# Side-chain changes in a nanobody directed at a DUF1488 family protein

The surface covered by the nanobody consists of the target's N-terminal loop and one face of an α-helix, where acidic side chains lie beside small and uncharged ones. The target is a DUF1488 family protein, or possibly one domain of it, from Bradyrhizobium sp., and the binder is a VHH of 114 residues. All structures and binding outcomes described here are computed predictions, not measurements.

Target sequence: MLTAGQFQDYDFNRMVVRFTMKNDEASVACAISTDAMDALEGSSRTPPDQREQQFLRLLDRIETRAAQKFSAVELEGNPPGVILRAIDFRTPL

Starting nanobody: QVQLVESGGGLVQAGGSLRLSCAASGSTSSIRRSGWYRQAPGKQRELVAAILRGGYIDYADSVKGRFTLSRDNAKNTVYLQMNSLKPEDTAVYYCNVYSSSDYWGQGTQVTVSS

Computed backbone of the complex, before any changes:
Amino acid sequence: MLTAGQFQDYDFNRMVVRFTMKNDEASVACAISTDAMDALEGSSRTPPDQREQQFLRLLDRIETRAAQKFSAVELEGNPPGVILRAIDFRTPL
Amino acid sequence: QVQLVESGGGLVQAGGSLRLSCAASGSTSSIRRSGWYRQAPGKQRELVAAILRGGYIDYADSVKGRFTLSRDNAKNTVYLQMNSLKPEDTAVYYCNVYSSSDYWGQGTQVTVSS
């Protein structure tokens, strides 16, 4: 099970917060879009220097959704990891 | 800084049921994941079931539909209800929690006789 979400940095070129999670002893590269985080909080245009605290406030929801996608093998990138976007948090149907 | 007390193991016949409990004490507000692992002699420790603080529960394929993980936040306790037990479920069961590091119980023996 994927857990232990750790903030890495804000990637302004991709408009994502990068973070790592662990699968046992293996590190898994993850990212969440800034749009997804703002949507989860009902906010807009959160300043870059607040992105870490925003990530920490949302950590439970971020870890839960990342673990679900990882278990479903919904992986992207090189090396393969989990990327969370606003669509990943919308109510189904 | 987290202490874990497991209970509920024992000997049971195949098809029977057991309920494991794991009570956490100490710095419990920072726990981000709780669950159960098991290890049979000569085998690697494997995940049985775990729950994230956000509520997502994952089960090993071998126990899905037979085992149910639940959590009582007021008591800082997780429970593993094990139904339809099989001899291959025989193992030492370890409570595990994660906060900033992993914490492990001492283990409780579950033995399923045929």
């Amino acid at each position: 099970m994927l857990t232990a979400g750790q903030f890495q940095d804000y990637d302004f070129n991709r408009m994502v917060v990068r973070f790592t999670m662990k699968n046992d002893e293996a590190s898994v590269a993850c990212a969440i879009s800034t749009d997804a985080m703002d949507a989860l909080e009902g906010s807009s245009r959160t300043p870059p220097d607040q992105r870490e605290q925003q990530f920490l406030r949302l950590l439970d929801r971020i870890e839960t959704r990342a673990a679900q996608k990882f278990s479903a093998v919904e992986l992207e990138g090189n090396p393969p990891g989990v990327i969370l976007r606003a669509i990943d948090f919308r109510t189904p149907l | 800084q987290v202490q874990l007390v497991e209970s509920g193991g024992g000997l049971v016949q195949a098809g029977g049921s057991l309920r494991l409990s794991c009570a956490a004490s100490g710095s419990t507000s920072s726990i981000r994941r709780s669950g159960w692992y098991r290890q049979a002699p000569g085998k690697q420790r494997e995940l049985v079931a775990a729950i994230l603080r956000g509520g997502y529960i994952d089960y090993a394929d071998s126990v899905k539909g037979r085992f149910t993980l639940s959590r009582d936040n007021a008591k800082n306790t997780v429970y593993l209800q094990m139904n339809s037990l099989k001899p291959e479920d025989t193992a030492v069961y370890y409570c595990n929690v994660y906060s900033s590091s992993d914490y492990w119980g001492q283990g409780t023996q579950v033995t399923v006789s045929s």

Residues are numbered sequentially along each chain, without an antibody numbering scheme. Every change is made in the binder, and each mutant is built from and compared with the working design, the best one so far.

## L52Q + Y98K

In the starting design, L52 of CDR2 rests against target M1 and E63, while Y98 of CDR3 lies on target A4. Replacing them with glutamine and lysine is predicted to weaken binding greatly, and no reliable pose emerges. Both changes put flexible polar groups where nonpolar surface had packed, but their effects cannot be separated.

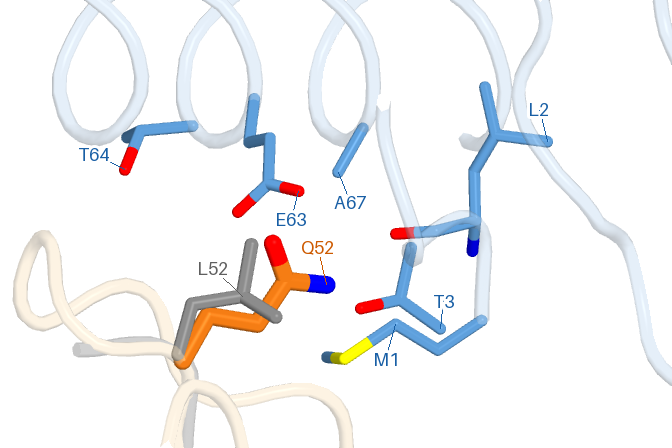
L52Q overlaid on the earlier pose near target M1, E63 and T64, with the old side chain gray, the new one orange and target residues blue. Throughout, dashed lines are the polar contacts of just the one model drawn; the discussion ignores those that don't recur across predictions.

## R53K + Y56W

This mutant alters CDR2 at R53, which forms a salt bridge with target D60, and at Y56, which lies across target M1, T64, A67 and Q68. It ranks lower and has no well-defined placement. Although charge and aromaticity are kept, lysine may bridge less well than arginine, or tryptophan may fit the helix poorly.

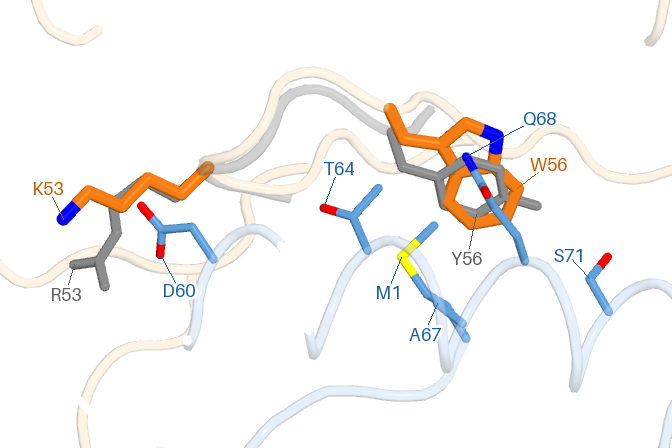
R53K and Y56W with target D60, T64, A67 and Q68.

## L52K

Lysine alone replaces the leucine that touches target M1 and E63. The predicted effect is strongly negative, leaving the binder's position uncertain. Pairing with E63 might seem possible, but the cost of enclosing a charge in a packing site probably outweighs it.

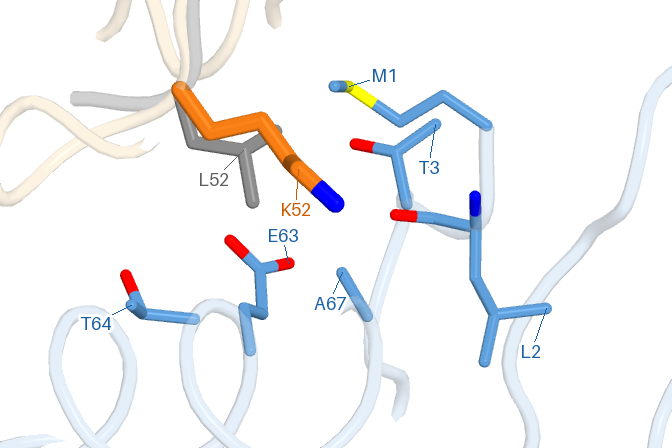
L52K overlaid on the earlier pose near target M1, E63 and T64.

## L52Y

The same leucine, against target M1 and E63, becomes tyrosine. The modelled interface deteriorates sharply, and no dependable pose is found. As with glutamine and lysine, the new side chain ends in a polar group, which may lack a partner here.

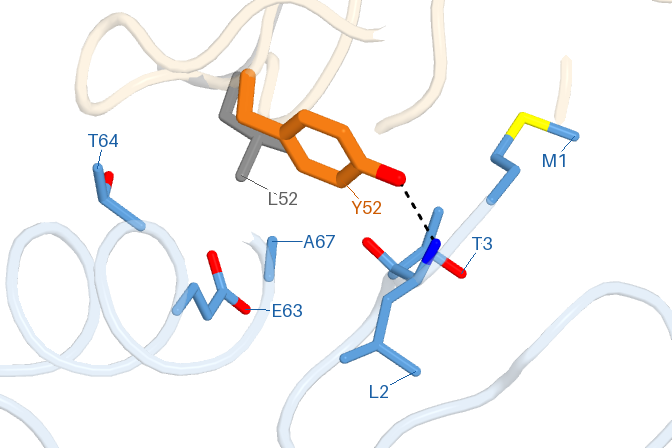
L52Y with target M1, T3, E63 and T64.

## R33G + Y98W

R33 of CDR1 packs against target M1 and T3, and Y98 against target A4. Exchanging them for glycine and tryptophan is predicted to strengthen binding, and this mutant becomes the working design.

G33 makes no persistent contact, whereas W98 covers both T3 and A4. Binder R32 trades its packing on target A4 for L59. The framework also joins in, with R45 forming a salt bridge to target E25 and L47 a backbone hydrogen bond to target D24. Removing the arginine may make room for the larger ring, though this comparison cannot apportion the credit.

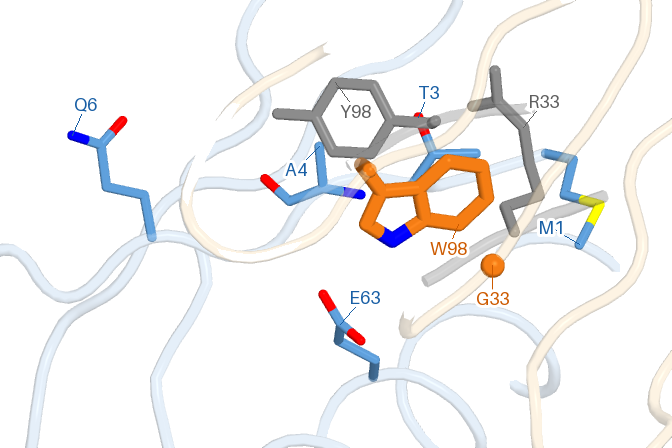
R33G and Y98W with target M1, T3, A4 and E63.

## D102S

In the working design, D102 of CDR3 forms a salt bridge with K22 on a target strand. Serine here is predicted to diminish binding substantially, and the complex has no trustworthy pose. A short, neutral side chain cannot supply the charge pairing, which appears to be important.

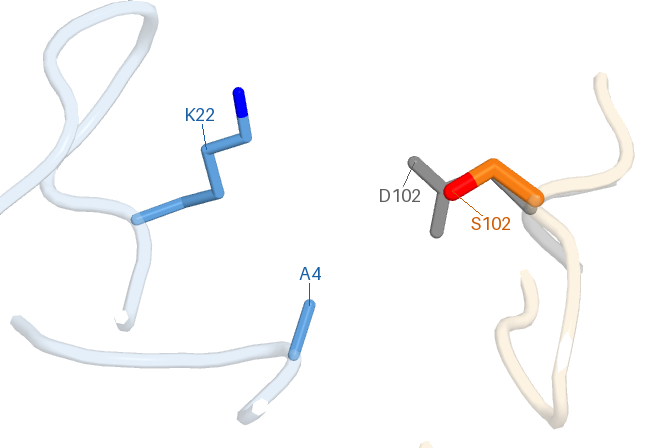
D102S with target A4 and K22.

## D58T + D102Y

D58 of CDR2 touches target M1 and hydrogen-bonds to target S71, while D102 pairs with target K22. With threonine and tyrosine in their places, the mutant ranks far lower and is not placed reliably. Losing the K22 salt bridge could suffice, as the serine mutant suggests, so the cost of D58T is unknown.

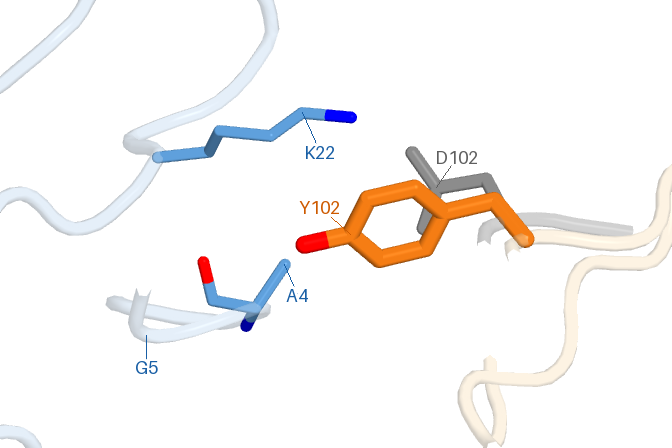
D102Y overlaid on the earlier pose near target A4, G5 and K22.

## R53D

Aspartate reverses the charge of R53, the salt-bridge partner of target D60. The predicted effect is heavily negative, with no settled pose. An acid facing D60, with target E63 nearby, probably turns attraction into repulsion.

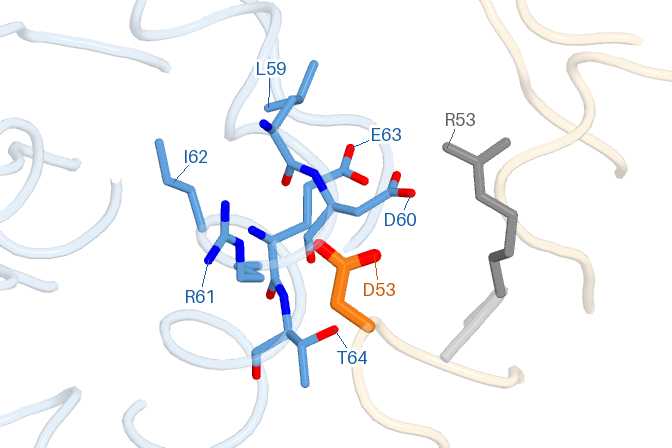
R53D overlaid on the earlier pose near target D60, E63 and T64.

## L52K with G33 and W98

Lysine is introduced at position 52 of the current working design, where leucine touches target M1 and T64. Binding is predicted to weaken severely, and the pose is unresolved. Agreement between the two backgrounds suggests that the site itself disfavors a positive charge.

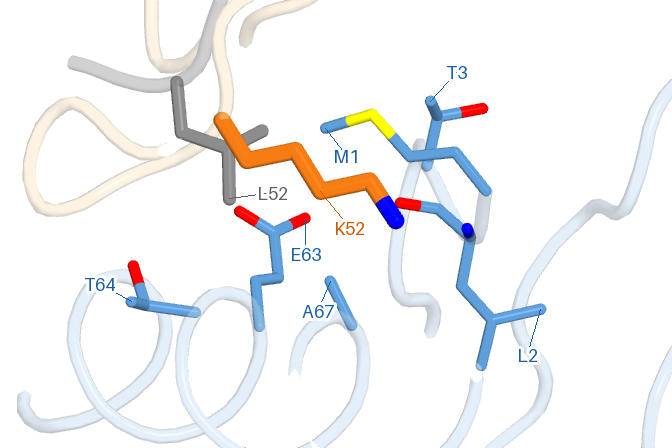
L52K overlaid on the earlier pose near target M1, T64 and A67.

## Y56I

Y56, now in contact with target M1, A67 and Q68, is changed to isoleucine. The modelled interface deteriorates greatly and loses any clear arrangement. Hydrophobicity alone seems insufficient, perhaps because a short, branched side chain cannot span the helix as a flat ring does.

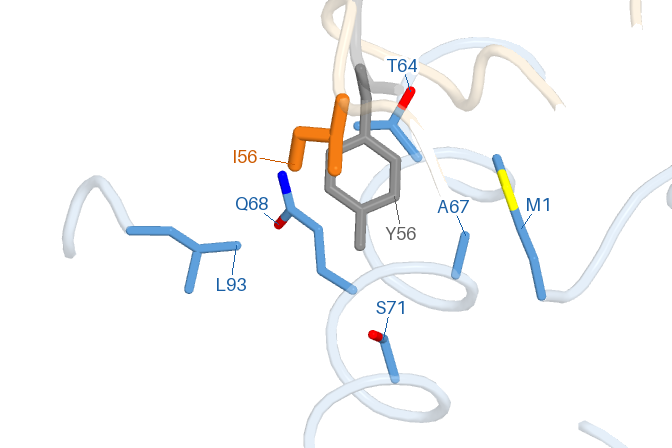
Y56I overlaid on the earlier pose near target M1, A67 and Q68.

## Y56H

Histidine offers a different ring in place of the tyrosine on target M1, A67 and Q68. This mutant ranks much lower, without a dependable pose. Its smaller, more polar ring may cover too little surface. Together with the isoleucine result, this suggests a need for tyrosine's particular shape and reach.

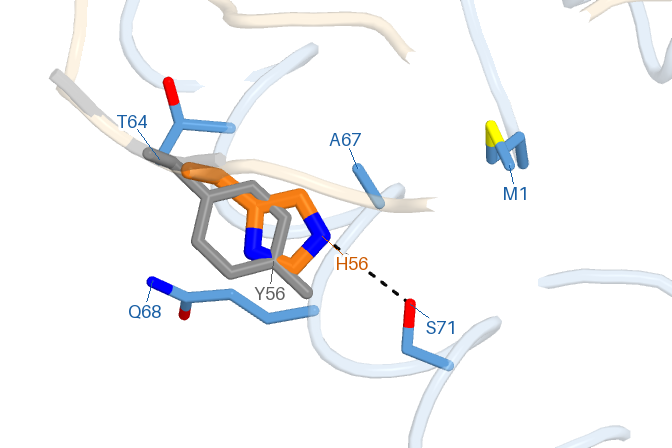
Y56H with target M1, A67 and Q68.

## W98Y

W98, which covers target T3 and A4, reverts to tyrosine while G33 stays. The predicted effect is negative.

The binder shifts, so that Y98 lies against target D60 and R61 and hydrogen-bonds to target T64. Binder L47 loses its hydrogen bond to target D24, and binder A50 and L52 leave target M1 and T64, respectively. The reversion isolates a contribution from tryptophan, whose broader ring probably holds the binder on the N-terminal loop. The separate value of R33G remains unknown.

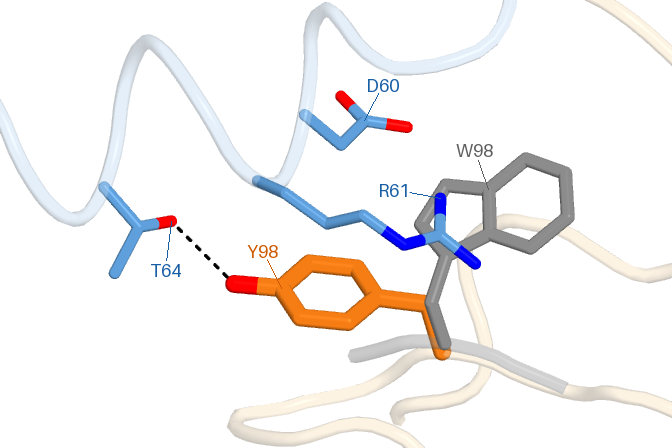
W98Y with target D60, R61 and T64, the old binder being overlaid on the new pose.

## Y56K + D102F

Lysine replaces the tyrosine on target M1, A67 and Q68, and phenylalanine replaces the aspartate paired with target K22. The combination is predicted to diminish binding drastically, and no credible pose results. Either change could be responsible, since both remove side chains that have proved sensitive to replacement.

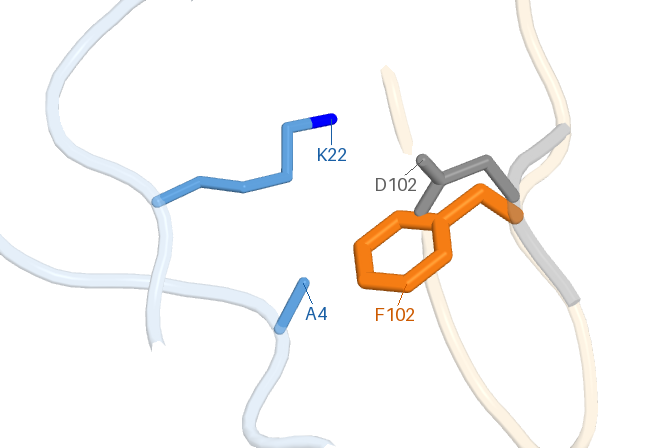
D102F overlaid on the earlier pose near target A4 and K22.

## G54A

G54 of CDR2 has no lasting contact with the target, and alanine adds a methyl group there. The modelled interface improves, so A54 is carried into the working design. The new side chain only grazes target T64, which hardly explains the gain. Alanine may also restrict the loop's flexibility, but the contacts do not establish this.

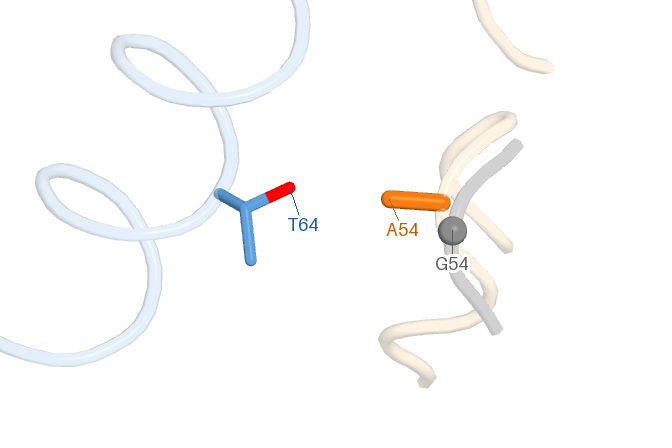
G54A with target T64.

## W98I

Isoleucine takes the place of the tryptophan on target T3 and A4. The mutant ranks far below the working design.

I98 keeps T3 but no longer reaches A4. As in the tyrosine reversion, the binder also loses the L47 hydrogen bond to target D24 and the A50 contact with target M1. A large ring at position 98 thus seems to support contacts well beyond its own.

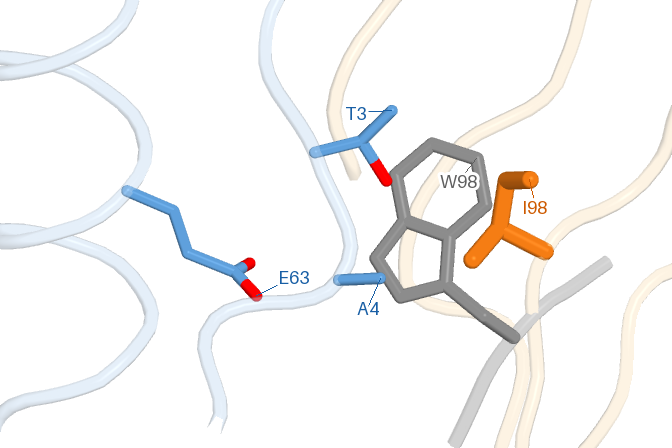
W98I with target T3, A4 and E63.

## R32P

R32 of CDR1 hydrogen-bonds to the backbone of target G5, packs against target L59 and E63, and forms a salt bridge with E63. Proline at this position is predicted to weaken binding considerably.

P32 has no stable contact with the target. Binder L52 picks up target T3, while binder A50 loses target M1. Proline lacks the length, charge and hydrogen-bond donors with which arginine links the target's loop and helix, and this probably accounts for the decline.

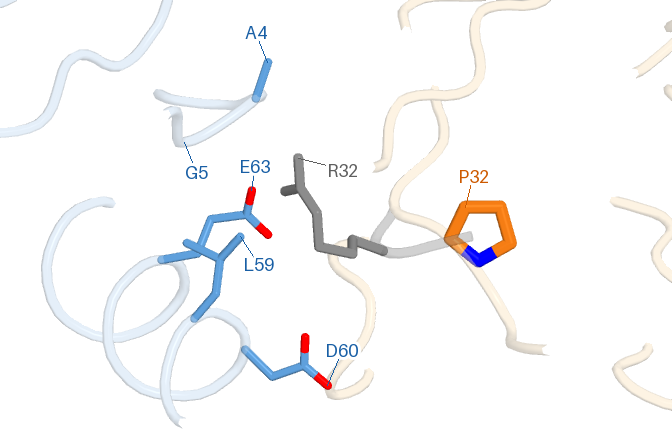
R32P with target G5, L59 and E63.

## R32Q + A54T

Glutamine replaces the arginine that engages target G5, L59 and E63, and threonine replaces the alanine that brushes target T64. The modelled interface deteriorates markedly, with no reliable placement. Glutamine can donate hydrogen bonds but cannot form the salt bridge, which is a plausible cause, although crowding by T54 is not excluded.

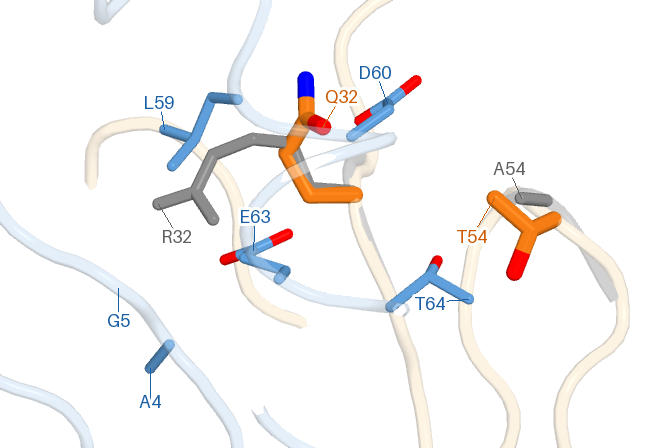
R32Q and A54T overlaid on the earlier pose near target G5, E63 and T64.

## L52F

L52, which now packs against target E63 and T64, becomes phenylalanine. The change is predicted to boost binding greatly and enters the working design.

F52 keeps both contacts and extends to target T3 and A67. Binder W98 gains a hydrogen bond to target E63, while binder A50 leaves target M1. A larger nonpolar side chain probably fills the space between loop and helix more completely. The contrast with tyrosine points to its hydroxyl as the obstacle, but L52Y lacked G33, A54 and W98, so the background may also matter.

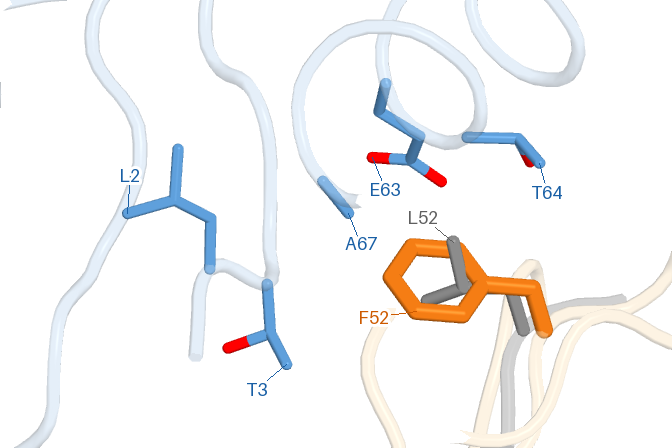
L52F with target T3, E63, T64 and A67.

## R32W

Tryptophan is substituted for the arginine that contacts target G5, L59 and E63. The predicted effect is strongly negative, and the binder has no well-supported pose. Like proline and glutamine, tryptophan is uncharged, and its bulk apparently cannot compensate for the lost pairing with E63.

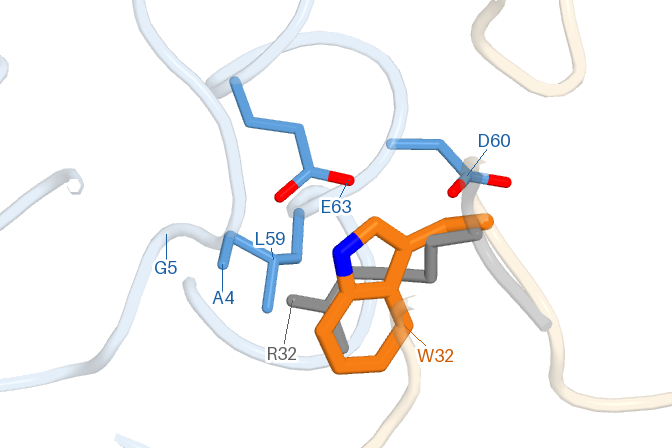
R32W overlaid on the earlier pose near target G5, L59 and E63.

## The resulting design

The best design overall carries R33G + L52F + G54A + Y98W. It ranks far higher than the starting nanobody, and its interface is predicted with confidence.

Final nanobody: QVQLVESGGGLVQAGGSLRLSCAASGSTSSIRGSGWYRQAPGKQRELVAAIFRAGYIDYADSVKGRFTLSRDNAKNTVYLQMNSLKPEDTAVYYCNVWSSSDYWGQGTQVTVSS

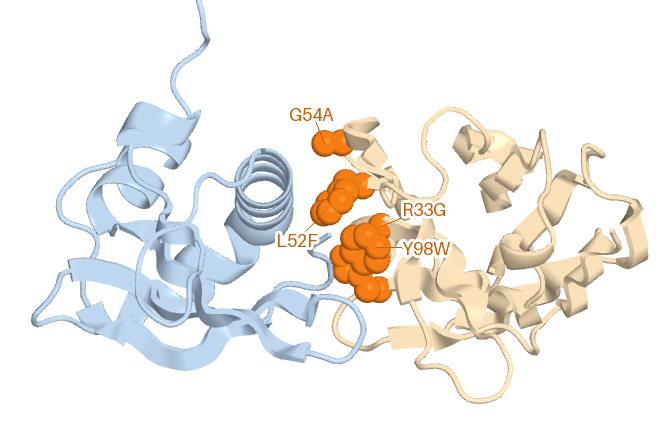
The whole final complex, with the target pale blue, the binder pale orange and the side chains that differ from the start as orange spheres.

## What the target wants from a binder

The predictions favor closely fitted aromatic side chains over the target's N-terminal loop and helix. Binder position 52 does best with phenylalanine, against target T3, E63, T64 and A67. Position 98 favors tryptophan, which covers target T3 and A4 and hydrogen-bonds to E63, and position 56 favors tyrosine along target T64, A67 and Q68. Small residues accompany these rings: alanine is preferred to glycine at 54, and glycine at 33 is compatible with W98, though its own benefit is unproven.

Around this core, the predictions favor complementary charges. Binder R32 pairs with target E63 while reaching the G5 backbone, binder R53 pairs with target D60, and binder D102 with target K22. Further contacts join binder R45 to target E25, binder L47 to target M1 and D24, and binder D58 to target M1 and S71, although none of these positions is tested alone.

The changes to avoid, on this computed evidence, are polar or charged groups at 52, smaller side chains at 56 or 98, an acid at 53, and loss of the charge at 32 or 102.